The target was a GP-PDE domain-containing protein from Chloroflexota.

Target sequence: MMNFLDHERTLNIAHRGASSVAPANTLAAFEKAVELGADGIEFDVHLSADGAPVVIHNFTVDETTNGSGRVADMSLAQLEELDAGSYFDPAFAGERIPTLAQVLEAVGSRLLLNIELKHFSPRDNGLERAVIAQIEQYQRGRDNDNRILLSSFNPFSLRRAKKIAPYIPVGLLYALELPLPLRRAWLAPLAPHEARHPKHTMVNASYMDWAQRRGYRVNTWAVNDSDEMRRLIALGVDGIITPVPDVLHSILDM

Starting nanobody, numbered sequentially along the chain: QVQLQESGGGLVEAGGSLRLSCLGSGLLDNYLAVGWFRQAPGKEREFVASIIIGWGITNYADSVKGRFTISRDNAKNTVYLQMSSLKPEDTAVYYCAGLDDDVNYVWGQGTQVTVSS

This is the structural model for those sequences.
């Protein structure tokens, strides 16, 4: 069984689930990712006002629900009332913002889980501890098998995660469009990490040679184009994060 | 849909000051960084200044260092560009841009700054 640290081919990771055909960051999108042959999913986690890890991309609910406001200002009970599916298509009316616990229970045995920690400030807001507590509860009585990876653009978030649970692999997200010091990951020494998660346009043969010499796994994002997928597979990336896992699945089966 | 709105542009004499504002409905919360770019007639759009949201780290183009200051007002969810010691060569349309965590730029409509000699 493949995991984030030990795999025989490029991992097919569904970006926010199968987000091209189901509403992003919902159980529907995650179940669709299973159906379409993804090896894993990547999804985004915030804290509610009352400290519950919830699965949604933006810091506000406005774009992907029928509500408005900041996730951090809403209780879990308030967030659970929102429709997170109708914005995408009426067929998904009634999809909810999932909790992390619901995702772990629903798909954690079938999919690798790349959990993005959505906290851009250096200040500790408790997100990492809350997420790791739920991972550890889910893993009780199970072996640690590197099937869960935490990622972030924020090296302080990864530093906190490594202090709490050094055995959970982490990935540093970055891209050339970011301002310094984030652009070239100048703050990467703040946190030990097993993976680099560069935007796909950064990845070439020189980049992969550098990463392999350092022992980094490379999970690149977000890739929609089949020719780009073929290029990245040929370069030997460890994972491709894509909203179209069916397209990538077809390429990997060849 | 999230939109950026610039304000504060106008006509000013050389040596003068202006403050530009960038406001978006919930926008700063969703961005890794917010910045200012400018475009003079017949020239390509160029970077002016940026601030990493939540970190407070700023970056400036060499041509504006010491004269321009980018800042954020958390309570107003607004990013400012304080421009001082303005020169005629600062004349341009100034654009606010937000960099989201898909690493796409979202652009405002622009505001004209004209510095007269």
């Amino acid at each position: 069984m493949m995991n984030f640290l030990d795999h025989e081919r490029t991992l097919n990771i569904a970006h926010r689930g199968a987000s091209s055909v189901a509403p992003a960051n919902t159980l529907a999108a995650f179940e669709k990712a299973v159906e379409l042959g993804a090896d894993g999913i990547e999804f985004d986690v915030h804290l509610s006002a009352d400290g519950a890890p919830v699965v949604i991309h933006n810091f506000t609910v406005d774009e992907t629900t029928n509500g408005s406001g900041r996730v951090a200002d809403m209780s879990l009970a308030q967030l659970e009332e929102l429709d997170a599916g109708s914005y995408f298509d009426p067929a998904f009316a009634g999809e909810r913002i999932p909790t992390l616990a619901q995702v772990l229970e629903a798909v954690g045995s079938r999919l690798l889980l790349n959990i993005e920690l959505k906290h851009f400030s250096p200040r500790d807001n408790g997100l990492e501890r809350a997420v790791i507590a739920q991972i550890e509860q889910y893993q009780r009585g199970r072996d640690n098998d590197n099937r869960i990876l935490l990622s972030s653009f924020n090296p302080f978030s990864l530093r906190r995660a490594k202090k709490i649970a050094p055995y959970i692999p982490v990935g540093l997200l970055y891209a050339l469009e970011l301002p310094l010091p984030l652009r070239r990951a100048w703050l990467a020494p703040l946190a030990p990490h097993e993976a680099r998660h560069p935007k796909h346009t950064m990845v070439n043969a020189s980049y992969m040679d550098w990463a392999q010499r350092r022992g980094y796994r490379v999970n690149t994002w977000a890739v929609n184009d089949s020719d780009e997928m073929r290029r990245l597979i040929a370069l030997g990336v460890d994972g491709i994060i894509t909203p179209v896992p069916d397209v990538l699945h077809s390429i990997l089966d060849m | 849909q999230v939109q950026l709105q610039e304000s504060g542009g106008g006509l000013v004499e050389a040596g003068g000051s202006l403050r530009l504002s960038c406001l978006g409905s919930g926008l700063l919360d969703n961005y890794l960084a917010v910045g200012w770019f400018r475009q003079a007639p017949g020239k390509e759009r160029e970077f002016v200044a940026s601030i990493i949201i939540g970190w407070g780290i700023t970056n400036y183009a060499d041509s504006v260092k010491g004269r321009f200051t980018i800042s954020r007002d958390n309570a107003k969810n607004t990013v400012y560009l304080q421009m001082s010691s303005l020169k005629p060569e600062d004349t341009a349309v100034y654009y606010c841009a937000g960099l989201d965590d898909d690493v796409n730029y979202v652009w405002g409509q622009g505001t004209q700054v004209t510095v007269s000699s």

All structures and binding outcomes described here were predicted by computation, and none was measured.

The first variant swapped isoleucine 52 to phenylalanine in the binder's CDR2 and was predicted to be a weaker binder than the parent sequence, meaning the best design up to that point. Ile52 had rested against the target's Pro179 and Leu182. The variant could not be placed reliably on the target, so a poor fit of the larger ring was only an inference. Ile52 stayed.

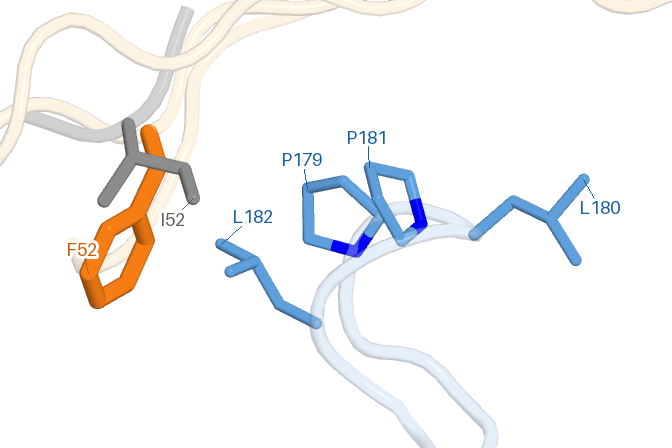
Isoleucine 52 to phenylalanine, with the old side chain in gray, the new one in orange and target residues Pro179, Leu180, Pro181 and Leu182 in blue. These views use one predicted model apiece and draw its polar contacts as dashes; the description keeps to bonds found in a majority of the models.

Swapping asparagine 59 to glycine, also in CDR2, brought a loss in predicted engagement of the target. Asn59 had only grazed the target's Pro179 and Leu180, and the variant had no dependable pose, so the contacts did not explain the result. Glycine may have made the local backbone too flexible. The swap was dropped.

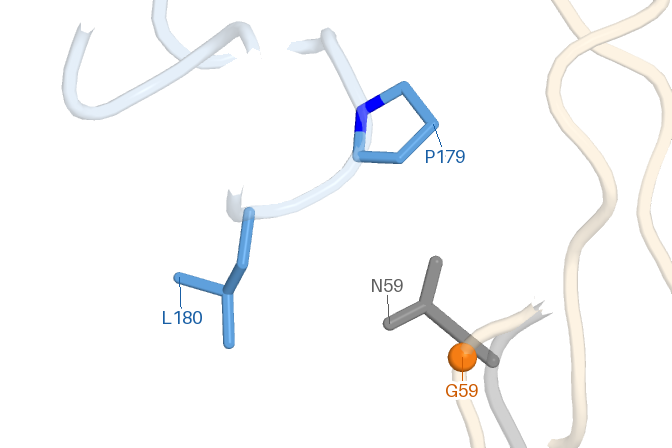
Asparagine 59 to glycine, beside target Pro179 and Leu180.

When asparagine 30 to aspartate in CDR1 was compared with the parent sequence, the predicted advantage in binding went to the variant. Asn30 had hydrogen-bonded to the backbone of target Phe59. Asp30 instead lay against Phe59 and formed a salt bridge with target Arg70. Adding a negative charge near that arginine, with almost no change in size, probably accounted for the gain. This variant became the parent sequence.

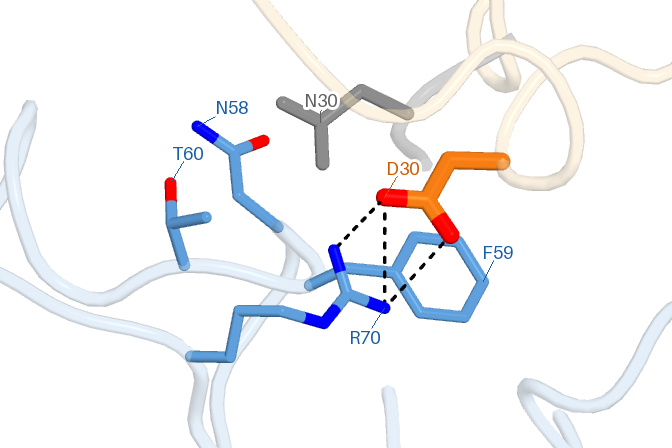
Asparagine 30 to aspartate, with target Asn58, Phe59, Thr60 and Arg70.

For aspartate 101 to glutamate in CDR3, the computed binding outlook was strongly negative. Asp101 had made a salt bridge with target Lys118 and leaned on target Phe120, whereas the variant yielded no trustworthy complex. Glutamate kept the charge but added a methylene group, which suggested that the carboxylate needed precise placement. Asp101 was retained.

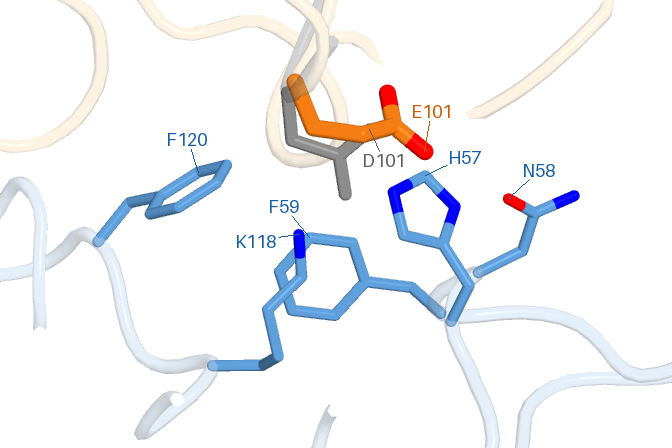
Aspartate 101 to glutamate, near target His57, Lys118 and Phe120.

The leucine 32 to tryptophan variant, altered in CDR1, was expected to bind far more weakly than the parent sequence. Leu32 had nestled among the target's hydrophobic Phe120, Phe153 and Leu178. No convincing pose emerged with tryptophan, whose rigid double ring may have been too large for that space. Leucine stayed in place.

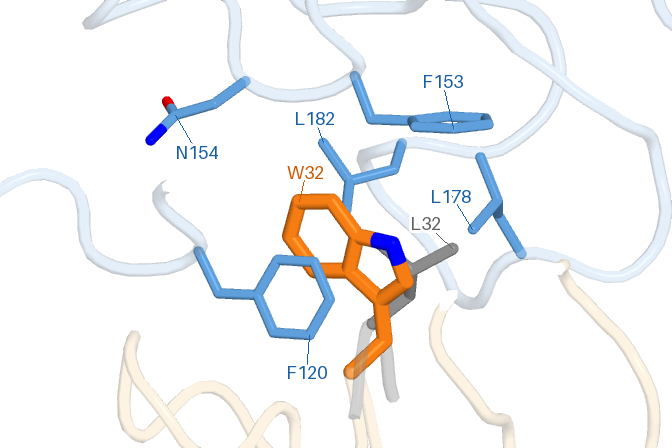
Leucine 32 to tryptophan, among target Phe120, Phe153, Leu178 and Leu182.

The modelled outcome of swapping the binder's aspartate 30 to valine was a large loss of engagement. Asp30 had touched target Phe59 and paired with target Arg70. The variant's position on the target was uncertain, but valine could offer neither aspartate's salt bridge nor asparagine's side-chain hydrogen bond, so the site appeared to need a polar group. Asp30 was kept.

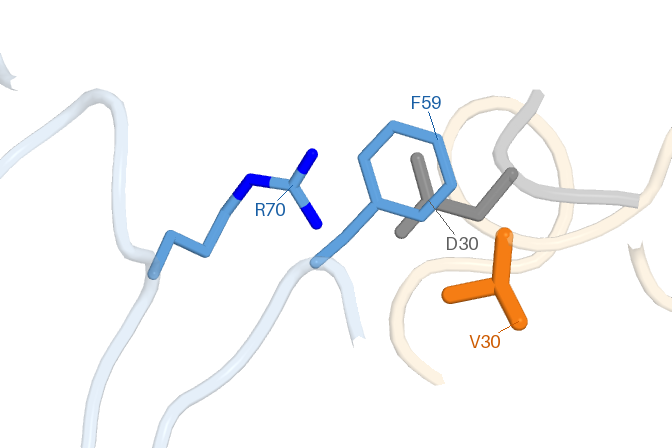
Aspartate 30 to valine, with the variant laid onto the earlier design's pose beside target Phe59 and Arg70.

Between tryptophan 55 to phenylalanine in CDR2 and the parent sequence, predicted binding favored the parent by a wide margin. Trp55 had hydrogen-bonded to the backbone of target Phe120 and covered the target's Pro122, Pro155, Phe156, Leu182 and Leu187. Phe55, lacking the indole nitrogen, lost that bond and reached only Phe120, Pro122 and Phe156. The salt bridge to target Arg70 also shifted from the binder's Asp30 to its Asp29. The smaller footprint and missing bond plausibly caused the drop in this sequence, and the swap was set aside.

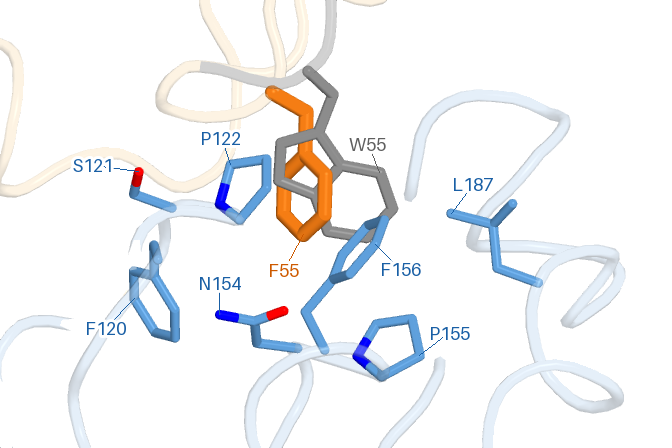
Tryptophan 55 to phenylalanine, with target Phe120, Pro122, Pro155, Phe156 and Leu187.

Valine 103 to methionine in CDR3 had a positive predicted binding outlook. Val103 had sat against the target's Phe153, Ala175, Glu177 and Trp221, and Met103 kept those neighbors while also packing against Leu178 and Lys199. Its longer, flexible side chain probably filled the site more completely. Elsewhere, binder Asn59 gained a hydrogen bond to the backbone of target Leu180, and binder Asp101 met target Phe153 while coming close to the like-charged target Asp44. Met103 joined Asp30 in the parent sequence.

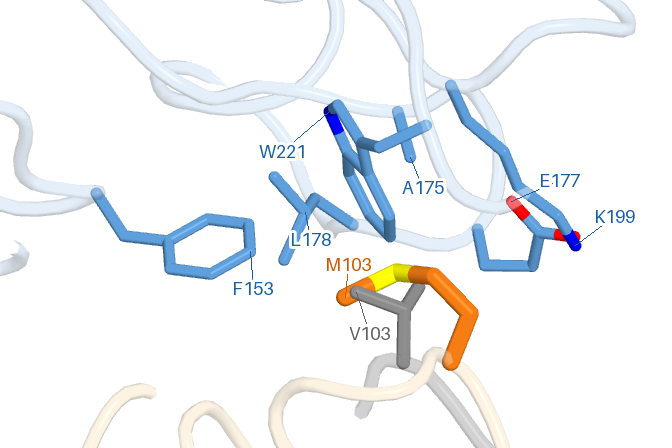
Valine 103 to methionine, among target Phe153, Ala175, Glu177, Leu178, Lys199 and Trp221.

A variant combining tryptophan 55 to leucine and asparagine 59 to methionine in CDR2 with aspartate 101 to histidine in CDR3 was predicted to be a much weaker binder than the parent sequence. Trp55 and Asn59 had hydrogen-bonded to the target backbone at Phe120 and Leu180, respectively. Asp101 had made a hydrogen bond to target His57 and a salt bridge to Lys118, despite lying near the target's acidic Asp44 and Glu116. The swaps likely disrupted these polar links, but no reliable pose was found and no single swap could be blamed. None was carried forward.

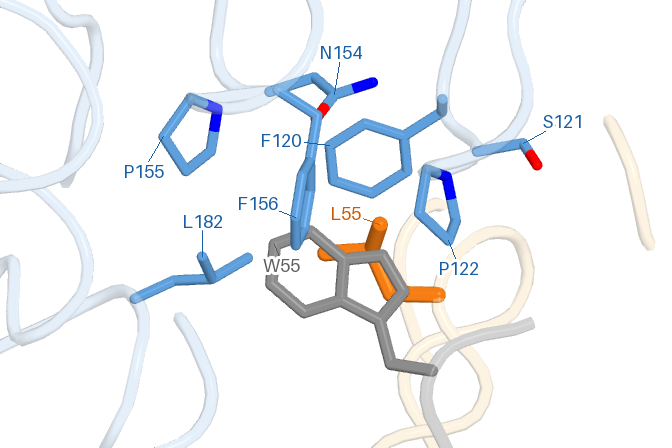
Tryptophan 55 to leucine, near target Phe120, Pro122, Pro155, Phe156 and Leu182.

Swapping aspartate 102 to tyrosine in CDR3 resulted in a steep loss of computed engagement. Asp102 had formed a salt bridge with target Arg16, and the variant had no well-defined placement. Losing the charge, adding a bulky ring or both could have been responsible. The parent sequence kept Asp102.

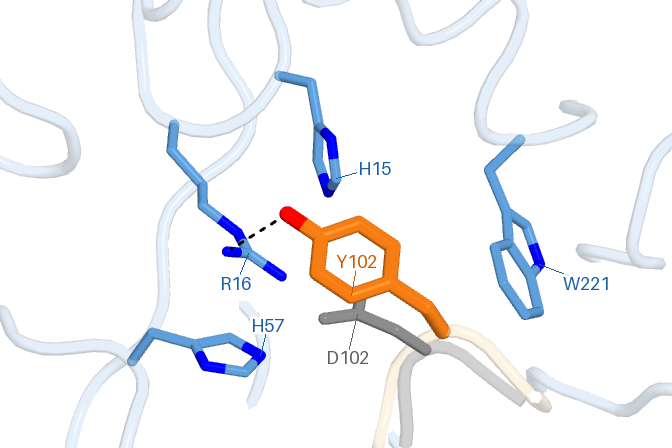
Aspartate 102 to tyrosine, with target His15, Arg16, His57 and Trp221.

Leucine 32 to phenylalanine in CDR1 was tried together with isoleucine 52 to valine and isoleucine 57 to valine in CDR2, and the parent sequence held a large advantage in predicted binding. Phe32 still touched target Phe120 and Leu178 but traded Phe153 for Pro179 and Leu182. Val52 kept target Pro179 and lost Leu182, while Val57 lost target Pro181 and merely brushed Leu180. The binder's Asp30 also left target Phe59 and Arg70, and its Ala33 left Pro179. New contacts from binder Asp29 to target Arg70 and from binder Leu27 to target Thr60 apparently did not compensate. The swaps seemed jointly to have disturbed the fit, and all were discarded.

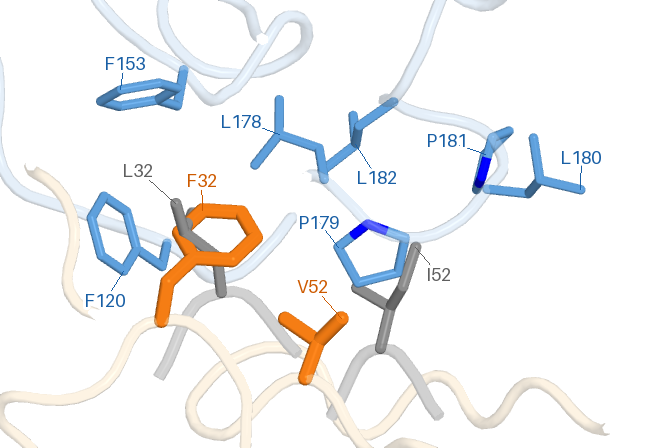
Leucine 32 to phenylalanine and isoleucine 52 to valine, with target Phe120, Phe153 and Leu178 through Leu182.

With tyrosine 105 to phenylalanine in CDR3, the modelled binding outlook was sharply negative. Tyr105 had made only glancing contact with target Glu177, and the variant could not be positioned with confidence. The contacts did not account for so large an effect from removing a hydroxyl, though that group might have supported the nanobody's own loop. Tyr105 remained.

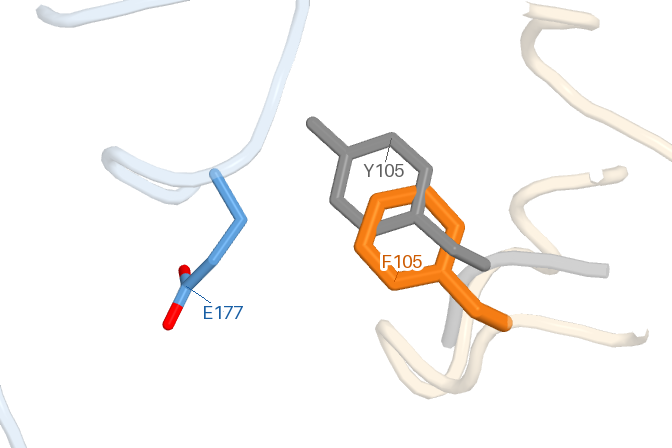
Tyrosine 105 to phenylalanine, beside target Glu177.

The alanine 33 to glutamate variant, changed in CDR1, was computed to be a far weaker binder than the parent sequence. Glu33 lay against target Pro179 as Ala33 had, but binder Asn59 lost its hydrogen bond to the backbone of target Leu180, and binder Leu99 lost contact with target Glu177. A larger, charged side chain beside the nonpolar proline may have unsettled the fit along this target loop. Ala33 was kept.

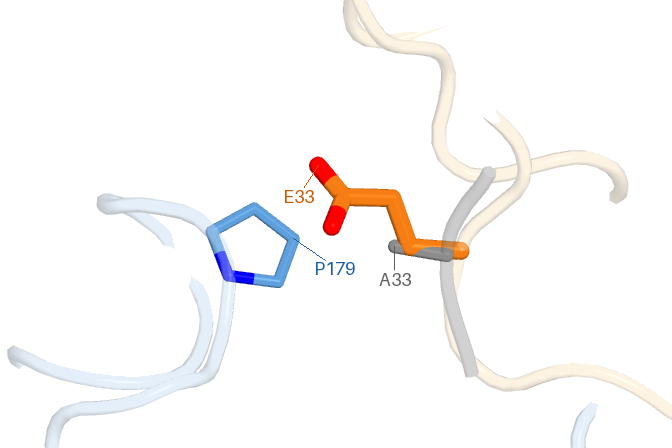
Alanine 33 to glutamate, next to target Pro179.

Combining aspartate 29 to glutamate and tyrosine 31 to leucine in CDR1 with tryptophan 55 to phenylalanine in CDR2 gave an improvement in predicted engagement. Asp29 had held no steady target contact in the parent sequence, and Glu29 only skimmed target Phe120, as did both Tyr31 and Leu31. Phe55 gave up the hydrogen bond to target Phe120 and the contact with Leu182, but kept Pro122, Pro155, Phe156 and Leu187 and added Ser121 and Asn154. The binder's Gln1 gained a backbone hydrogen bond to target Glu63, and its Asp101 no longer lay close to target Asp44.

Phe55 thus had a broader footprint than when it was tried alone, and the binder's Asp30 kept its salt bridge. The CDR1 swaps, or the Met103 acquired in between, may have let the ring settle differently, but no individual swap could be credited. All three were carried forward.

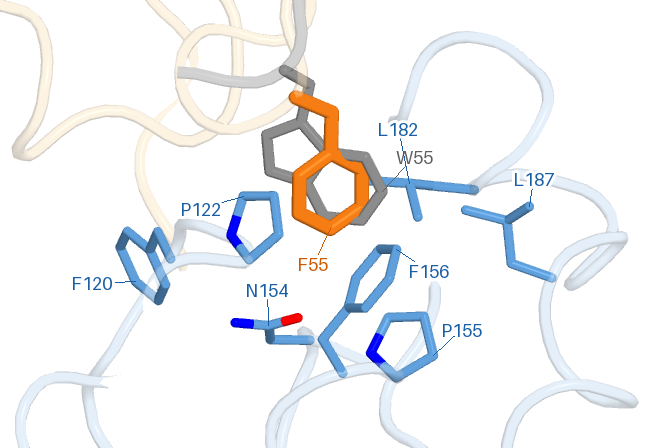
Tryptophan 55 to phenylalanine, with target Phe120, Pro122, Asn154, Pro155, Phe156, Leu182 and Leu187.

That variant was the best design overall, with a confidently modelled interface and far better predicted binding than the starting nanobody. It differed from the start by carrying Glu29, Asp30, Leu31, Phe55 and Met103.

Final sequence: QVQLQESGGGLVEAGGSLRLSCLGSGLLEDLLAVGWFRQAPGKEREFVASIIIGFGITNYADSVKGRFTISRDNAKNTVYLQMSSLKPEDTAVYYCAGLDDDMNYVWGQGTQVTVSS

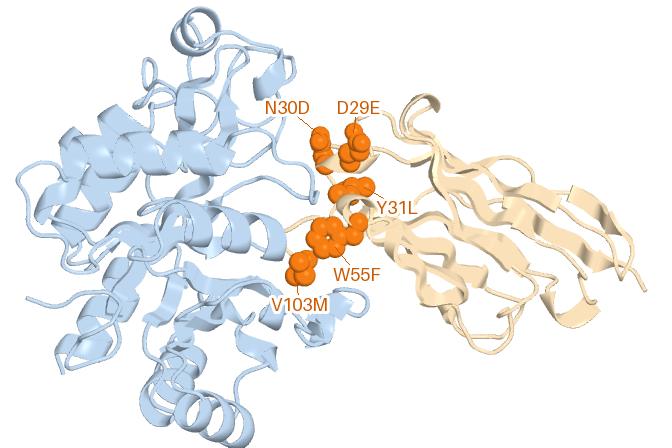
The whole final complex, with the target in pale blue, the binder in pale orange and the side chains that differed from the start as orange spheres.

Taken together, the predictions favored a binder that met this target's basic residues with short acidic side chains: Asp30 for target Arg70, Asp101 for Lys118 and Asp102 for Arg16. They also favored closely fitted nonpolar side chains, with Leu32 against target Phe120, Phe153 and Leu178, and a long, flexible Met103 against target Phe153, Leu178 and Trp221. The binder's small Ala33, its Ile52 and Ile57, and its hydrogen-bonding Asn59 followed the target from Pro179 to Leu182. Binder position 55 carried an aromatic ring against target Pro122, Pro155 and Phe156 in every favored design, with the success of phenylalanine depending on the rest of the sequence.

The predictions argued against large rings at binder positions 32 and 52, glutamate at 33, glycine at 59, a longer acid at 101 and uncharged replacements for the aspartates at 30 and 102. They also favored keeping Tyr105, which showed that a residue with little target contact was not necessarily free to change.